A binder at this site had to cover aromatic and aliphatic side chains while also satisfying the polar loops and scattered charges among them. The target was a permuted papain-like amidase of the YaeF/YiiX (C92) family from Flavobacteriales, possibly a single domain of the protein, and the binder was a 78-residue minibinder with three helices. Nothing here was measured: all structures and effects on binding were predicted by computation.

Target sequence: MKRIFLFVLFAIFSCQVYQPSENLRNGDLLLVGSSEGNLSEAINAVTQTSKKTNYSHIAMVEKSGNDIWVLHASTENGSERIPLKKFIKNQKENDVQIDIYRIKNEYSPDFDQAILKAKSMLGKPYNYSYILSDTAYYCSDFVYHSFIKDSIFEMNPMTFKNPGETEFNSGWIAFYKKLNLEIPEGEPGCNPNGMAASEKLEPIGSL

Starting binder sequence: QSSFDPDDGQFEGFRKMKEVLDDPEGDDDEVREARKKVEEAAERAKSGSEANREELMRYQQQFMKAYMKQKRRRKREQ

Backbone model:
């Protein structure tokens, strides 16, 4: 191996540049890592590190002059608009990372329209059932509908059955029984990991 | 298209609501009051009206907020 190859490899590694939060744009998406468990989370990280994201929440960025806001459906406050600094503080209490995703320009997103749509959906309670509603939203549902006019995201049929089984998972049976709801098997839904996997998005950094 | 498990990635809303629904006794007064309001609203929502369903979801959110407040307080006390 020639010594010239080592120098080239060093130069490549030294060119990495951190992308700070001031590079945020309207319609950027904030994907929040899961804080689930201690041991189970560590085991999952070791066994699944190369294949799949583990996001538990998604929110949208709005820039208004020098102010940065977050539009999202919060489990505690419903659909809301809060300062980015407050959003970060709330998530950092759980010691989780926030990754930034951006819709690729080739899909011609109208971010002003998406923000206007998101604002029209504020003040609604959080939807814990995953049964789609015009009067309540879960986090990915809120983002999906914000971009509905541009058809950025998709809904897919949900399943509450264990892989390869015809019976519902017993945990889901208990959950929907306690909510006094029928299990919404086959109904449309979406989640943060499915959105992050979209070909229409690209990761652009972390906060 | 293929179906998906909504709990993929341990979706925050599901995880939190499962925790609350499975929690043992010993809730403070605010949590007990909020749980009672959810139960009463769930009974009214059986009529299927959109307004009663929205009311139920608002009380579920208040219940979650009260529960998380209690959980954070107990964590600080440890």
């Amino acid at each position: 191996m020639k010594r010239i190859f080592l120098f080239v490899l060093f130069a490549i590694f030294s060119c990495q540049v951190y992308q700070p939060s001031e590079n945020l744009r309207n319609g950027d998406l904030l994907l929040v890592g899961s804080s689930e468990g201690n041991l189970s989370e560590a085991i999952n990280a070791v066994t699944q590190t190369s294949k799949k994201t583990n996001y538990s929440h998604i929110a949208m960025v709005e820039k208004s002059g020098n102010d940065i806001w977050v539009l999202h459906a919060s489990t505690e406050n419903g659909s809301e608009r809060i300062p980015l600094k407050k959003f970060i503080k709330n998530q950092k209490e759980n010691d989780v990372q926030i990754d930034i995703y951006r819709i690729k320009n080739e899909y011609s997103p109208d971010f002003d329209q998406a923000i206007l749509k998101a604002k029209s959906m504020l003040g609604k309670p959080y939807n814990y059932s995953y049964i789609l509603s015009d009067t309540a939203y879960y986090c990915s549902d809120f983002v999906y509908h914000s971009f509905i006019k541009d058809s950025i995201f998709e809904m897919n049929p949900m399943t509450f059955k264990n892989p390869g089984e015809t019976e519902f998972n017993s945990g889901w049976i208990a959950f929907y029984k306690k909510l006094n709801l029928e299990i919404p098997e086959g109904e449309p839904g979406c989640n943060p990991n499915g959105m992050a996997a979209s070909e229409k998005l690209e990761p652009i950094g972390s906060l | 298209q293929s179906s998906f498990d909504p709990d993929d990635g341990q979706f925050e809303g599901f995880r939190k609501m499962k925790e609350v629904l499975d929690d043992p006794e010993g809730d403070d007064d605010e949590v007990r009051e909020a749980r009672k309001k959810v139960e009463e609203a769930a009974e009214r929502a059986k009529s299927g009206s959109e307004a009663n369903r929205e009311e139920l979801m608002r009380y579920q959110q208040q219940f979650m907020k009260a529960y998380m407040k209690q959980k954070r307080r107990r964590k600080r006390e440890q």

The first step, F11H, was predicted to strengthen binding. In the loop before helix 1, the binder's phenylalanine had lain against target Y130, Y138, C139 and P192, whereas histidine only grazed Y130. Meanwhile binder Q61 gained hydrogen bonds to the backbone of target T75 and E76, so the smaller, more polar ring may have let the binder settle better elsewhere. This design became the parent sequence.

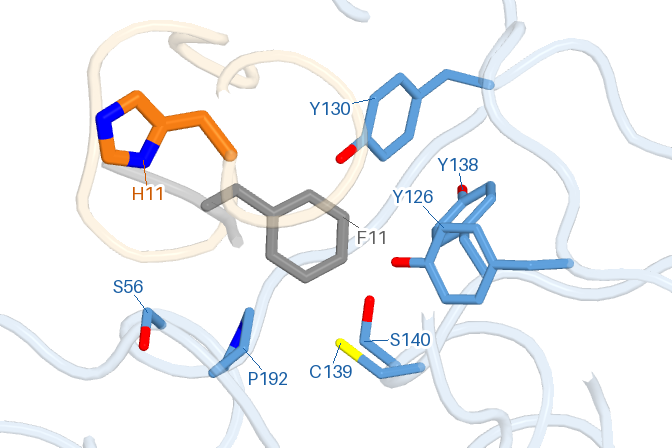
F11H near target Y130, Y138, C139 and P192, with the old side chain gray, the new one orange and target residues blue. Dashes in these pictures mark polar contacts in a single prediction; only those that persist from model to model count as bonds in the text.

K18A/A51K was computed to be strongly unfavorable and was dropped. Binder K18 in helix 1 had rested against target G171, but alanine merely brushed target F175. Position 51 in helix 3 had no lasting contact in either form. Binder Q61 lost its two new hydrogen bonds, which may have contributed, although the two replacements were not tested separately.

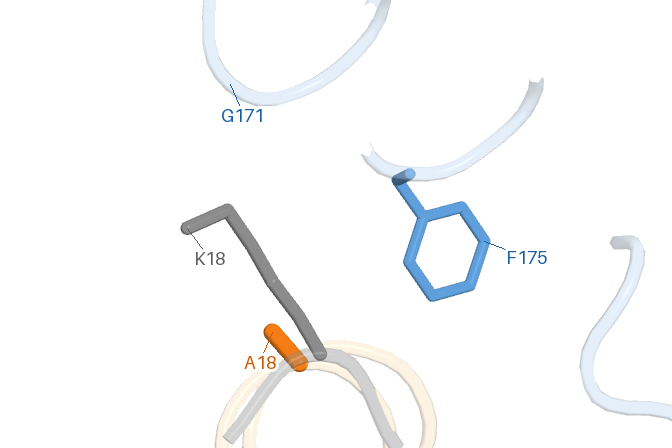
K18A beside target G171 and F175.

R32A/M57L was computed to be favorable and entered the parent sequence. In helix 3, binder M57 had touched target P125, N127 and A136, while leucine kept only N127. Position 32 in helix 2 stayed off the interface. The contacts did not explain the gain, and neither replacement could take sole credit.

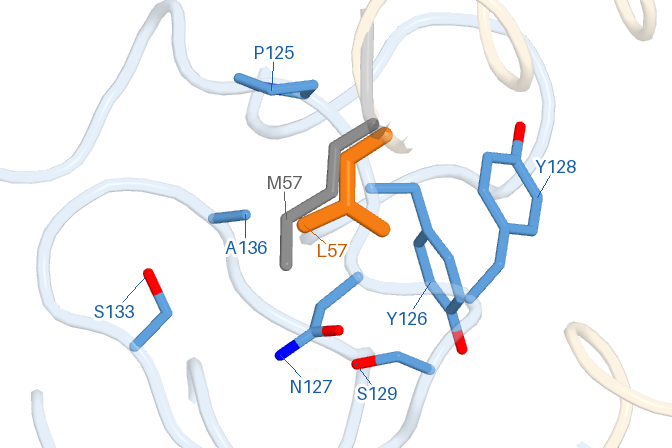
M57L among target P125, N127, Y128 and A136.

D5N/D22N/L57M left predicted binding about the same. In the binder's opening loop, position 5 exchanged a glancing contact with target W172 for a hydrogen bond to the backbone of target K161. Binder N22 stayed against target K178 without the salt bridge that aspartate had made, and M57 recovered target P125. Gains and losses may have cancelled, and the parent sequence was retained.

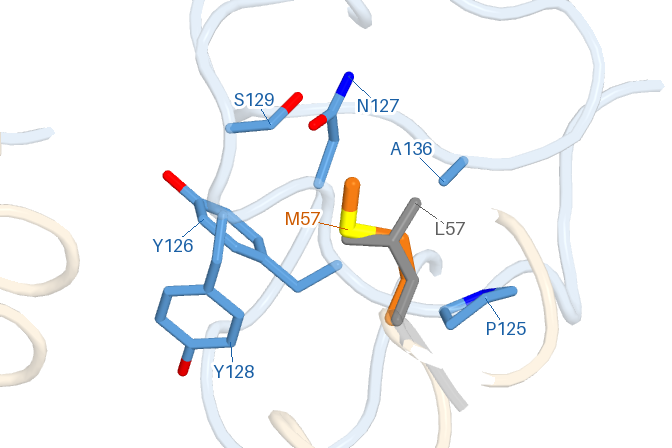
L57M near target P125, N127 and A136.

The step P6V/H11L was predicted to weaken binding greatly and was discarded. Binder P6 had contacted target N169 and W172, while valine met M158, F160 and W172. At binder position 11, leucine lay against target W172, where histidine had lightly touched Y130 and W172. Binder A42 and L56 both lost target L179, suggesting that the more hydrophobic loop came at a cost to packing elsewhere.

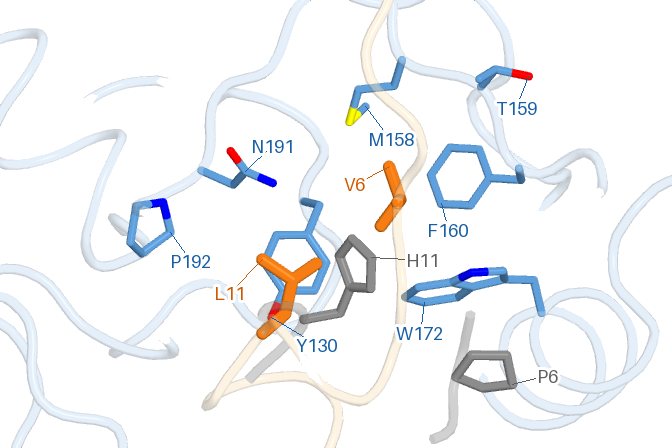
P6V/H11L near target Y130, M158, F160 and W172, with the old binder overlaid on the new pose.

D29P was computed to be neutral and was not kept. Neither aspartate nor proline at this helix 2 position made sustained contact with the target. A new contact between binder E12 and target H57 brought no evident benefit.

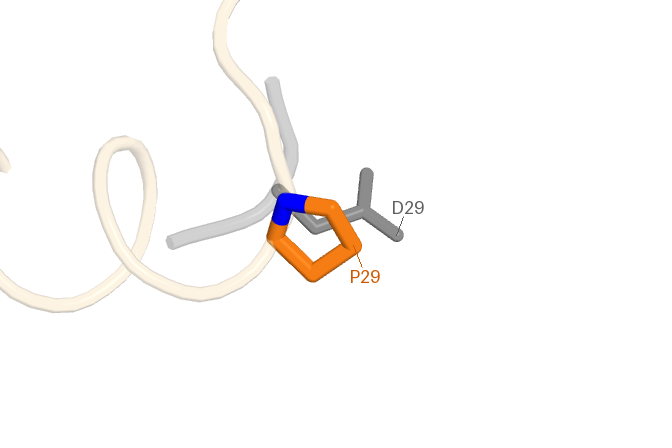
D29P, with no target residue close enough to be drawn.

For G13M, the computed effect was strongly unfavorable, and glycine stayed. The backbone of binder G13 in helix 1 had hydrogen-bonded to target Y130; methionine instead pressed against target T75 and Y126. Binder E12 lost its contact with target T75, and Q61 its hydrogen bonds to the target backbone at T75 and E76. Because this replacement stood alone, it suggested that a long side chain here obstructed the close approach those interactions needed.

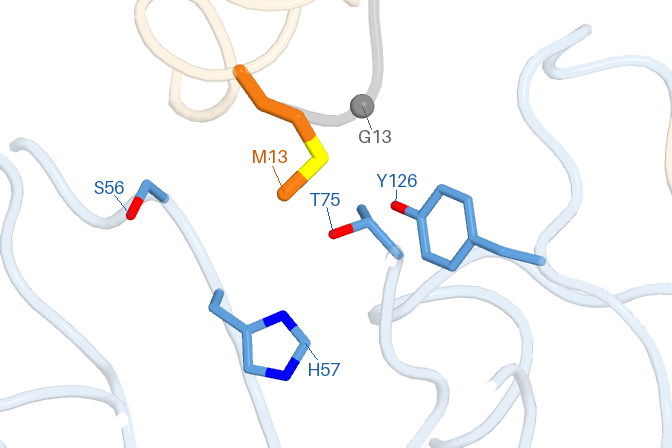
G13M near target T75 and Y126, with the old binder overlaid on the new pose.

Q1G/A42S/F63L was predicted to strengthen binding and was carried forward. In helix 2, binder A42 had touched target L179 and bonded to N180 through its backbone; serine, which adds a small hydroxyl group, also hydrogen-bonded to N180. Binder position 1 remained marginal, and position 63 had no stable target contact. Elsewhere, binder E12 gained a hydrogen bond to target T75 and R53 reached target I131. The benefit could not be assigned to one replacement.

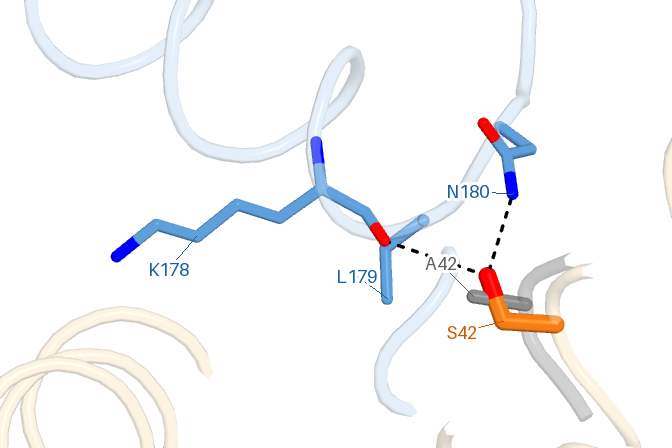
A42S beside target K178, L179 and N180.

D7L/L57E/M64Y made no appreciable difference to predicted binding and was set aside. Binder D7 had skimmed target N162 and N169, whereas leucine nestled among Y130, M158, F160 and W172. Binder E57 traded target N127 for hydrogen bonds to S133 and T135, and binder Y64 added target T75 and E76 to the existing Y128 contact. The binder also moved, and its E54 lost a hydrogen bond to target T135, so the new contacts may simply have substituted for old ones.

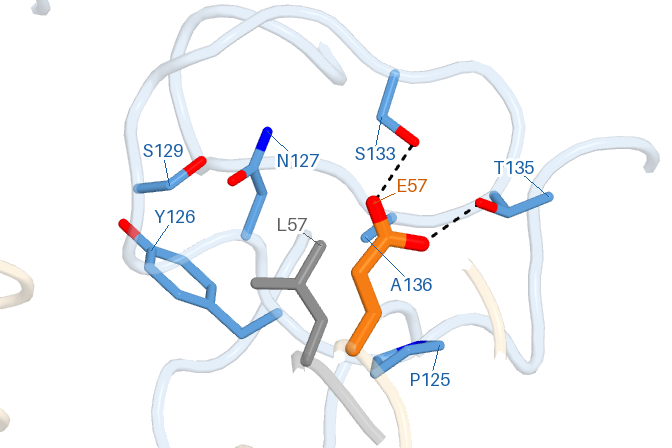
L57E near target N127, S133, T135 and A136.

With S3A/K65R, predicted binding was essentially unchanged, and the parent sequence stood. Binder position 3 gave up a backbone hydrogen bond to target N191 for nonpolar contact with M158. In helix 3, binder R65 stayed beside target E76, as lysine had, and added a hydrogen bond to N77. Both positions seemed tolerant of conservative replacement.

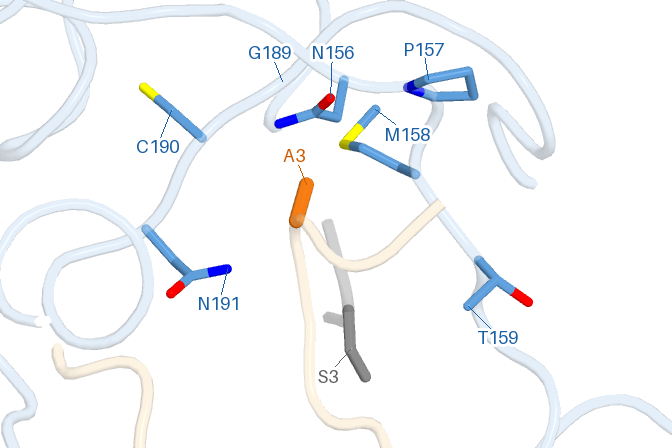
S3A near target P157, M158 and N191.

The step H11D/L57M was computed to be neutral and was not adopted. Binder H11 had lain against target W172 and N191, while aspartate hydrogen-bonded to Y130. Methionine at binder position 57 exchanged target N127 for P125, S133 and A136. In this combination, at least, position 11 accepted a small polar residue other than histidine.

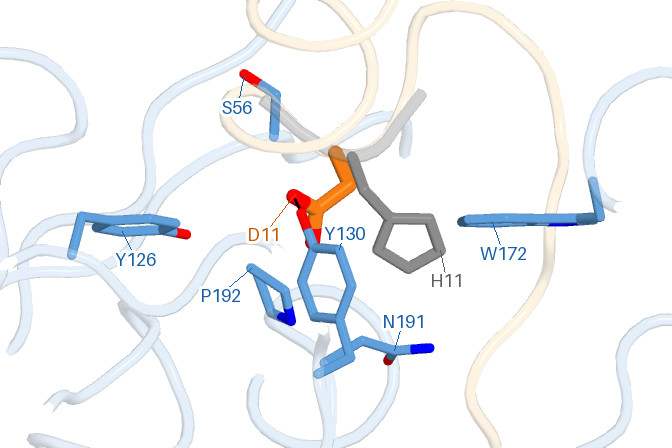
H11D among target Y130, W172 and N191.

S42T/E54K was predicted to weaken binding sharply and was rejected. Binder T42 touched target N180 without serine's hydrogen bond. In helix 3, binder E54 had hydrogen-bonded to target T135, but lysine found no steady partner. The binder repositioned, with K46 leaving target N180 and L57 leaving target N127. Lysine cannot accept a side-chain hydrogen bond as glutamate does, and threonine adds bulk near the backbone, so either could have been responsible.

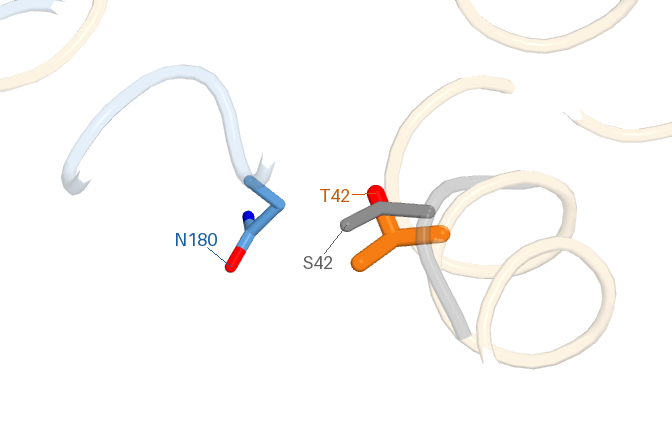
S42T beside target N180, with the old binder overlaid on the new pose.

L21G/E54V/K65F was computed to be highly unfavorable, leaving the parent sequence in place. Binder L21 in helix 1 had leaned on target K178, to which glycine offered only a backbone hydrogen bond. Binder V54 touched target T135 without bonding to it, and F65 put an uncharged ring against target E76. In the altered pose, binder M17 lost target Y128 and binder E12 approached the like-charged target E76. Lost packing and poorer electrostatics were both plausible causes.

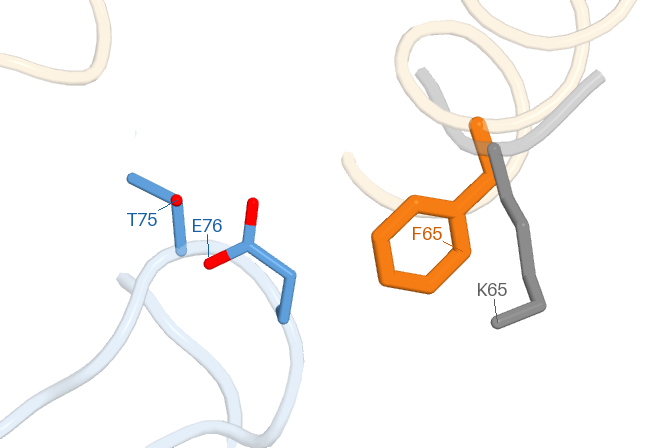
K65F near target T75 and E76, with the old binder overlaid on the new pose.

M68Q had little effect on predicted binding and was not retained. Methionine and glutamine at this helix 3 position both lay against target E76, suggesting that the contact did not require a hydrophobic side chain.

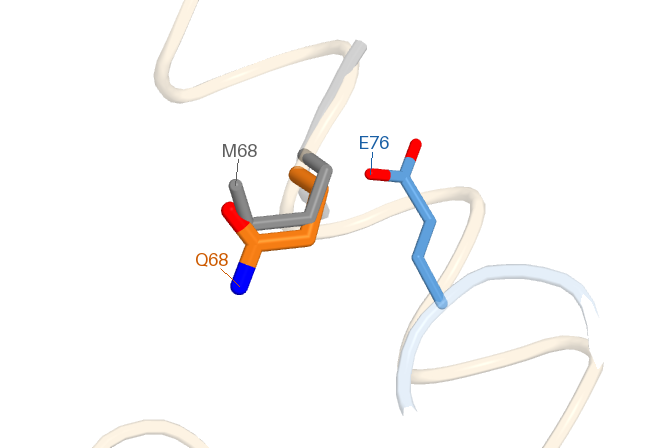
M68Q beside target E76.

D28T/Q60L was computed to be favorable and joined the parent sequence. Binder Q60 in helix 3 had contacted target Y128, and leucine spanned both Y128 and L179. Binder L21 also gained target F175, and L57 gained target Y128. Since loop position 28 remained off the interface, the fit of leucine between two hydrophobic side chains was the likelier cause, though it was not isolated.

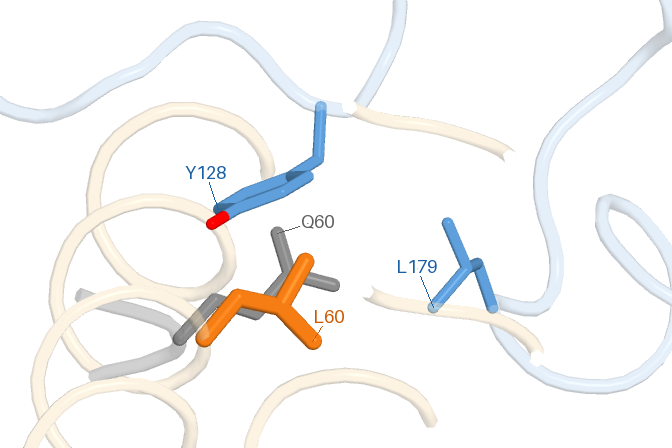
Q60L with target Y128 and L179.

D22S/L60F was predicted to weaken binding substantially and was not carried forward. Serine at the binder's position 22 removed the salt bridge to target K178, while binder F60 kept target Y128 but lost L179. The binder moved, and its F14 parted from target G171 and F175. The salt bridge had been lost without net cost in the step containing D22N, which pointed tentatively to the bulkier ring as the problem.

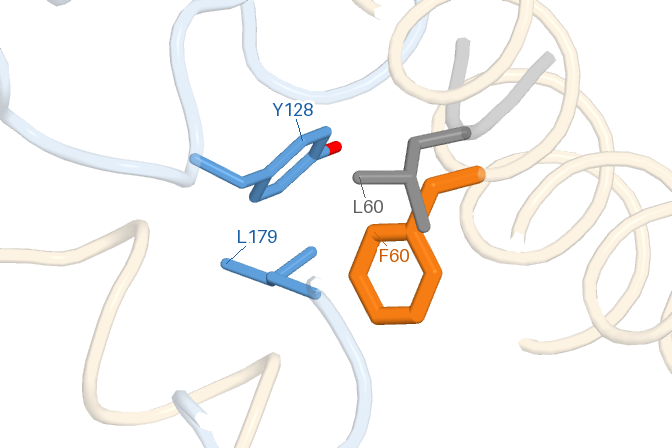
L60F with target Y128 and L179.

The best design was therefore the one produced by D28T/Q60L, carrying Q1G/F11H/D28T/R32A/A42S/M57L/Q60L/F63L in all. It was computed to be far more favorable than the start, and its interface was predicted with confidence.

Final binder sequence: GSSFDPDDGQHEGFRKMKEVLDDPEGDTDEVAEARKKVEEASERAKSGSEANREELLRYLQQLMKAYMKQKRRRKREQ

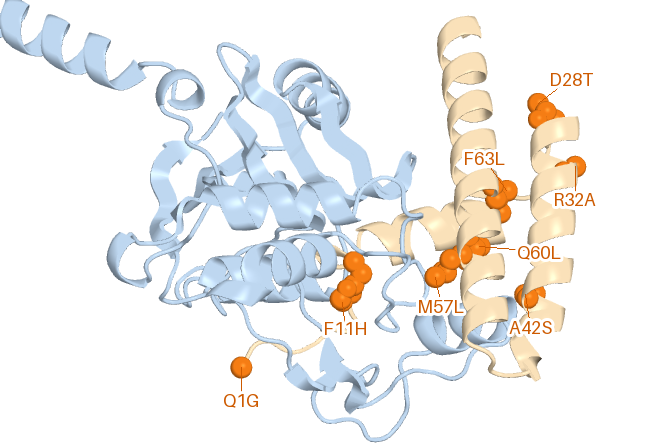
The final complex, with the target pale blue, the binder pale orange and side chains that differ from the start as orange spheres.

The predictions favored a binder with a closely fitted hydrophobic center. Binder F14, M17 and L21 in helix 1 together covered target Y128, Y130, W172 and F175, while binder L57, L60 and M64 in helix 3 gathered around target Y128. At position 60, the best design used leucine, which also reached target L179. Position 13 favored glycine over methionine, and position 11 favored histidine over phenylalanine despite its sparser contacts.

Around that center, the favored designs kept specific polar partners: binder Q61 bonded to the target backbone at T75, E76, G78 and Y126, E12 to target H57, E54 to target T135, and the small S42 to target N180. Binder D22 and R72 supplied opposite charges for target K178 and E76, respectively. Several of these positions, including 14, 17 and 61, were never varied, so their importance rested on modelled contacts alone.

The predictions argued most directly against bulk at binder position 13. On the less certain evidence of combined replacements, they also disfavored phenylalanine at 60, lysine or valine at 54, trimming K18 or L21, and the P6V/H11L loop. Extra contacts alone were a poor guide to predicted binding, and none of the steps that displaced the binder's pose improved it.